# Side-chain mutations in a minibinder for APOBEC-3C

The target is the DNA dC->dU-editing enzyme APOBEC-3C from Catarrhini.

Target sequence: MNPQIRNPMKAMYPGTFYFQFKNLWEANDRNETWLCFTVEGIKRRSVVSWKTGVFRNQVDSETHCHAERCFLSWFCDDILSPNTKYQVTWYTSWSPCPDCAGEVAEFLARHSNVNLTIFTARLYYFQYPCYQEGLRSLSQEGVAVEIMDYEDFKYCWENFVYNDNEPFKPWKGLKTNFRLLKRRLRESLQ

Starting minibinder sequence: QSLSDFSPADQELFAELARLYRKIEDSDDDDDDDDEELLEEMSKLIDYVISNNPELYQLFVRQFFN

The two are predicted to dock like this:
Amino acid sequence: MNPQIRNPMKAMYPGTFYFQFKNLWEANDRNETWLCFTVEGIKRRSVVSWKTGVFRNQVDSETHCHAERCFLSWFCDDILSPNTKYQVTWYTSWSPCPDCAGEVAEFLARHSNVNLTIFTARLYYFQYPCYQEGLRSLSQEGVAVEIMDYEDFKYCWENFVYNDNEPFKPWKGLKTNFRLLKRRLRESLQ
Amino acid sequence: QSLSDFSPADQELFAELARLYRKIEDSDDDDDDDDEELLEEMSKLIDYVISNNPELYQLFVRQFFN
């Protein structure tokens, strides 16, 4: 199946954000990944570009593209330049699956001018060894993988949501779940 | 579904989930040494409940994360 390059969305609706980014320990009814990103281009120690956007899984009868792959395809085709250093940040509703983790690791190994940090709301299938191994391979490539905290959710609400100037309203248990997930991630990376 | 619909053993599991969760909520954010055992206990209990009675886990979510 050929991945299709699509321009990122500018933002998501509030209901989508609250549903997709709630940091539950187990969330079987969230069947897709949403990915908010920032890309900071740096040339000779000066910021020369700033891009933001949102991807989601793309699935139809002829294409299937995880949000991570959609980002990489767009980034490679529309953004990437060998003379610019990039600081890329992802805010994802799910941590990457093994296949996507492998593809990201390979991409970063080929492109030393790109740094990636991933903040994830939830850990995808963290009890299975291959998913843990995928995250370790990213860490070996220098990717910081973190759990989203309150400030990360607030940042996403403010910058990636059609929020009608309403303040971020955290859900019950956000902080407690952050602490539990952060501990679980530490276990998975060891 | 209400907690009274579950077996007495499941009601005891739910009570323990709630107890641990509230202790974690009440703890100081900066005191991670005292909380590490508590976080581990909670993590293991959540995993156990999900594996043995996912409907009980869903009730817990509705009460503590709504």

All structures here are computer models of the binder with its target, and every binding outcome is a prediction drawn from them, not a measurement.

## Helices 1 and 2 around target residues 173–187

The first variant carries L39I, in binder helix 2, where the leucine packs against the target's R179 and L180. Its predicted recognition of the target is poorer than the starting design's, so L39 stays.

The isoleucine keeps those contacts and also reaches target R183. Elsewhere, binder Y21, E25 and S27 gain contacts, while D29 loses its salt bridge to target K175 and S43 no longer rests on target W25. Isoleucine branches next to the backbone and suits helices less well than leucine, so it may shift how the binder sits.

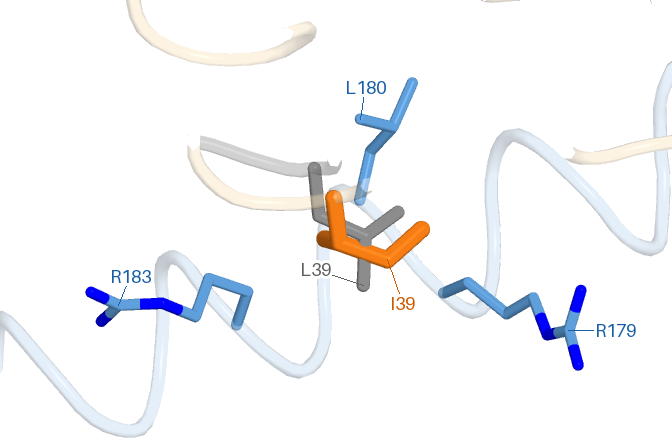
L39I beside target R179, L180 and R183, with the old side chain gray, the new one orange and target residues blue. In every panel, a dashed line is a polar contact in that particular model; only those that persist from model to model count as bonds in the text.

Y21F changes a tyrosine in binder helix 1 that hydrogen-bonds to the backbone of target G173 and lies against T176. This variant is predicted to bind about as well as the starting design and is not kept. Phenylalanine lacks the hydroxyl but packs on both G173 and T176, which suggests that the hydrogen bond is dispensable.

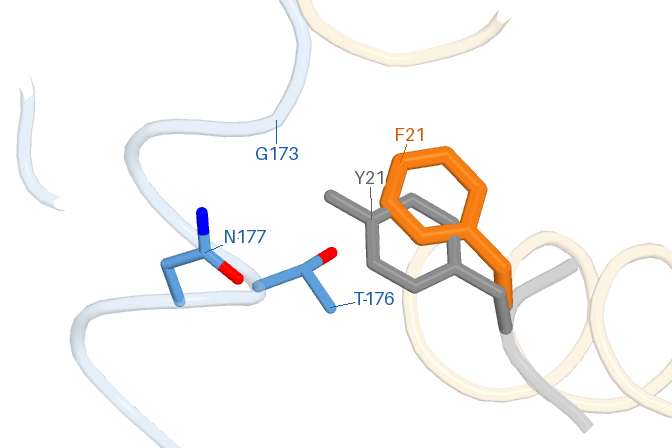
Y21F with target G173, T176 and N177.

Y21S removes the ring from the same tyrosine, which contacts target G173 and T176. The modeled complex seems just as tightly bound, and the starting design remains the best so far.

Serine only grazes T176. Binder E25 now hydrogen-bonds to T176 and the backbone of S27 to target K175, while D29 loses its salt bridge to K175. Either these new bonds compensate or the ring contributes little.

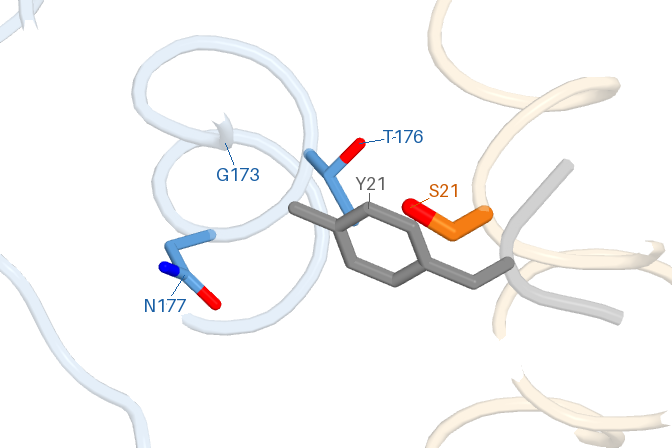
Y21S with target G173, T176 and N177.

E25K reverses the charge of a helix 1 residue that only brushes target T176. The prediction is a step back from the best design so far, and the mutation is dropped.

The lysine makes equally little contact, so direct contacts do not explain the loss. Longer-range repulsion might, since this part of the target carries positive residues such as K175 and R179.

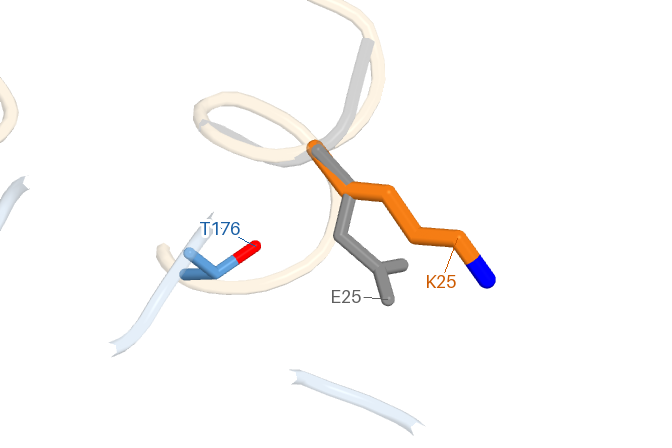
E25K near target T176.

E40D shortens a glutamate in helix 2 that packs against target R183 and forms a salt bridge with it. Predicted binding stays put, and E40 is retained.

Aspartate preserves both interactions, and binder D29 gains packing on target R179. The new carboxylate also lies close to the like charge of target E187. Either acid appears able to serve R183.

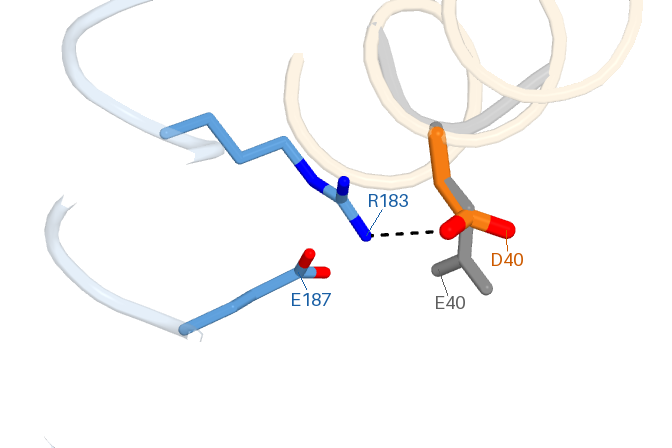
E40D with target R183 and E187.

## Helix 2 at target W25

I46L alters a binder isoleucine that packs on the target's W25, a loop tryptophan. Predicted recognition of the target is better, and this variant becomes the best design so far.

Leucine packs on the same tryptophan, so no new partner accounts for the gain. Its shape may fit the flat indole ring more closely, or its greater preference for helices may steady this segment.

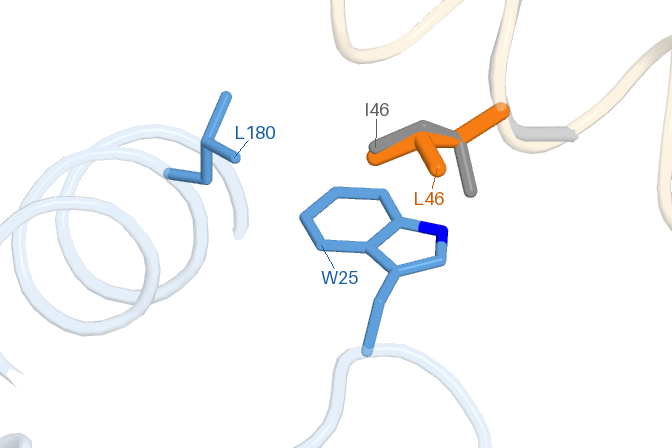
I46L with target W25 and L180.

## The acidic stretch and helix 1

On the I46L background, E36Q neutralizes a helix 2 glutamate that packs on target R183 and forms salt bridges with R183 and R186. The variant is expected to bind about the same and is set aside.

The salt bridges disappear, and residue 36 instead hydrogen-bonds to R183 through its backbone. Binder D30 picks up a salt bridge with target R179. With so many acids nearby, the binder can probably spare this charge.

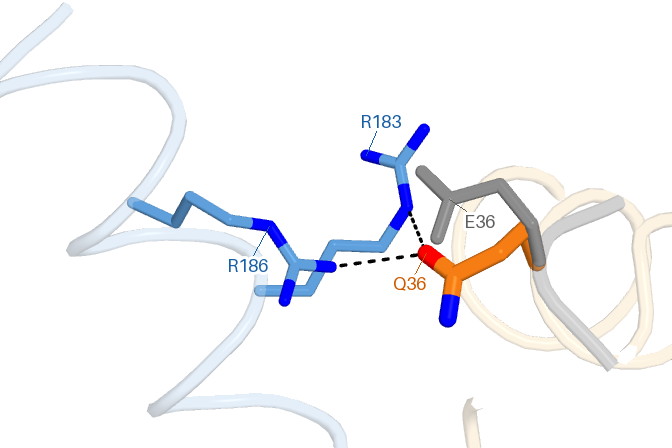
E36Q with target R183 and R186.

D32P replaces an aspartate in helix 2 that, in the best design so far, forms a salt bridge with target R179. The complex seems no tighter or looser in the prediction, so D32 stays.

Proline makes no lasting contact with the target. R179 has other binder partners, including D35, which may explain the tolerance. Proline also tends to do less harm near the start of a helix than in its middle.

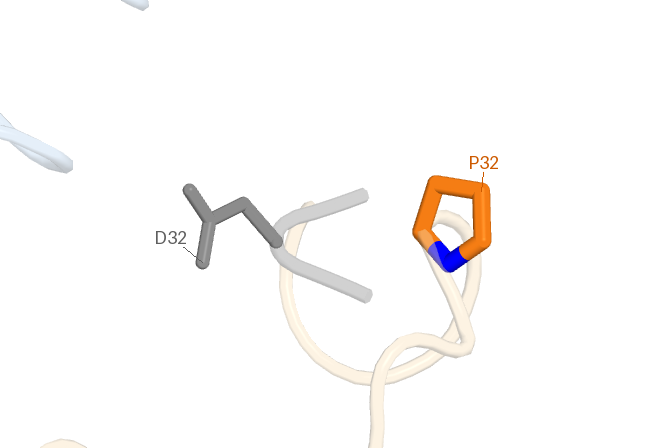
D32P, with the old binder laid onto the new pose and no target residue close enough to draw.

E25N puts a neutral amide in place of the helix 1 glutamate that skims target T176. The computed result is level with the best design so far, and the mutation is not adopted.

Asparagine hydrogen-bonds to T176, while binder E36 comes close to the like charge of target E187. Together with E25K, this suggests that position 25 can give up its negative charge but is poorly suited to a positive one.

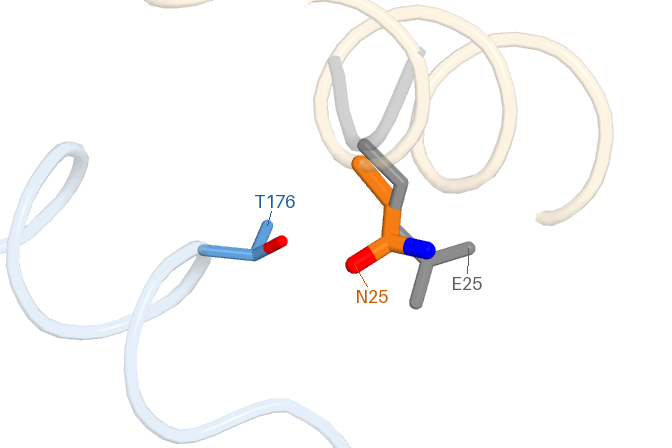
E25N near target T176.

## Helix 3 at target residues 24–26

Y57H changes a tyrosine in binder helix 3 that packs on target E26 and hydrogen-bonds to its backbone. Predicted binding falls sharply, and Y57 is retained.

Histidine still packs on E26, but the hydrogen bond is gone, and binder V61 loses its contact with target L24. The shorter side chain probably cannot reach the backbone as the tyrosine hydroxyl does, leaving helix 3 less firmly seated on this loop.

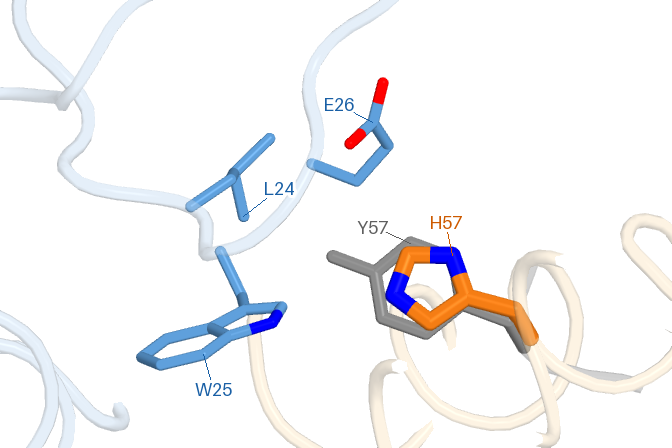
Y57H with target L24, W25 and E26.

## Contacts with target G173, T176 and R179

Y21F returns, now on the I46L background, where the tyrosine still bonds to the backbone of target G173 and packs on T176. Predicted recognition of the target is intact, and the best design so far is unchanged.

Phenylalanine again packs on both residues. Binder E25 gains a hydrogen bond to T176, and D29 a salt bridge with target R179. Unlike the tyrosine at position 57, this one appears to need no hydroxyl.

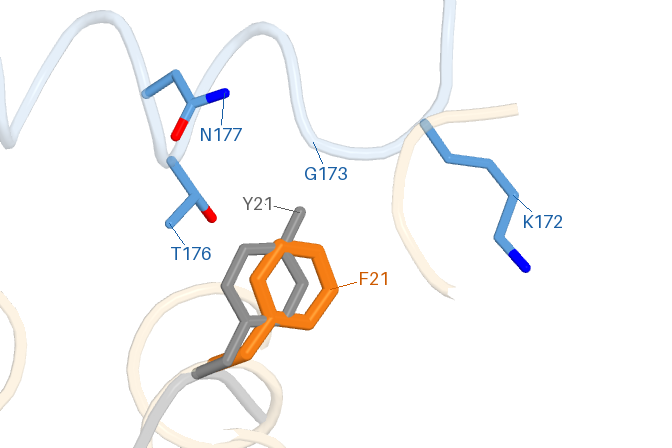
Y21F with target K172, G173, T176 and N177.

D35E lengthens a helix 2 acid that forms a salt bridge with target R179. This variant is predicted to bind much like the best design so far and is not carried forward.

Glutamate keeps the bridge, probably because the flexible arginine can meet either length of side chain. Binder Y21 loses its hydrogen bond to target G173, consistent with that bond mattering little.

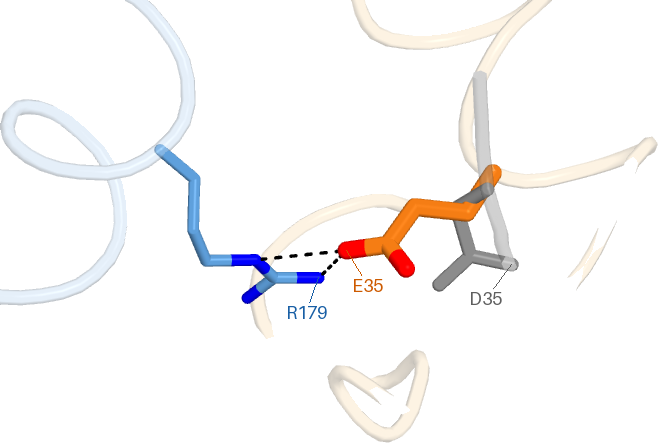
D35E with target R179.

## The C-terminal end of helix 3

F65L changes a binder phenylalanine that packs on target L24, G173 and N177, and whose backbone hydrogen-bonds to target K22. The modeled complex seems more tightly bound, so the best design so far now carries I46L+F65L.

Leucine keeps the backbone bond and the packing on L24 but no longer contacts G173 or N177. Binder E25 now packs on target T176. The contacts alone do not explain the gain, though a smaller side chain may relieve crowding and let the binder settle.

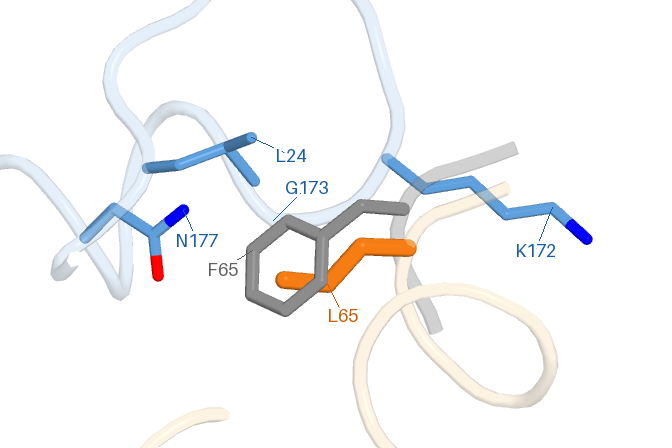
F65L with target L24, K172, G173 and N177.

## The acidic loop and helix 2

D30E lengthens an aspartate in the binder's loop that has no persistent target contact in this design. The prediction shows no change from the best design so far, and D30 stays.

Glutamate finds no steady partner either, and binder E25 loses its packing on target T176. A swap that preserves charge and makes no contact plausibly has little to alter.

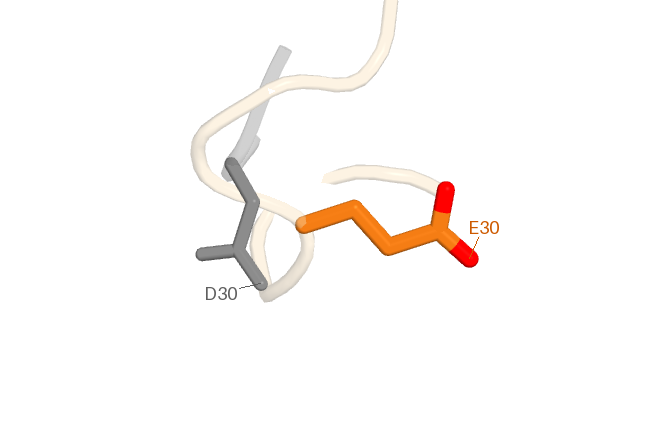
D30E, with no target residue close enough to draw.

E36Q is now made on the I46L+F65L background, where the glutamate packs on target R183 and forms salt bridges with R183 and R186. Predicted binding holds steady, and E36 is kept.

This time glutamine hydrogen-bonds to both arginines, while binder E25 loses its packing on target T176. A neutral polar group seems an adequate substitute for the charge here.

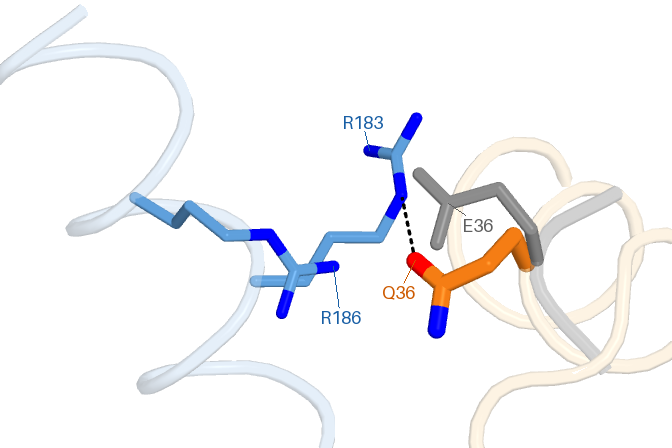
E36Q with target R183 and R186.

## What the predictions favor on APOBEC-3C

The best design overall carries I46L+F65L. It is predicted to bind far better than the starting design, and its interface is modeled with confidence.

Final sequence: QSLSDFSPADQELFAELARLYRKIEDSDDDDDDDDEELLEEMSKLLDYVISNNPELYQLFVRQFLN

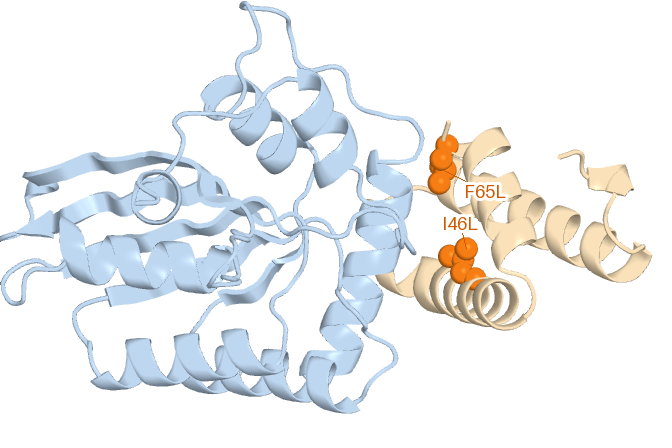
The whole final complex, with the target pale blue, the binder pale orange and the side chains that differ from the start as orange spheres.

The predictions are especially sensitive to how the binder meets the target loop from K22 to E26. They favor leucine over isoleucine at binder position 46, against target W25, and leucine over phenylalanine at 65, against target L24. At 57 they strongly favor tyrosine, which reaches the backbone of target E26, over histidine. Binder S43, D47, I50 and V61 also contact this loop, but their preferences are untested.

Along the target helix from K175 to R186, the predictions favor keeping binder L39 against R179 and L180, with acidic or polar side chains facing the positive charges. The details are forgiving when changed singly: either acid serves at 35 and 40, glutamine serves at 36, and positions 21, 30 and 32 tolerate the replacements tried, though none of these improves predicted binding.

The mutations to avoid, according to the predictions, are isoleucine at 39, lysine at 25 and, above all, histidine at 57.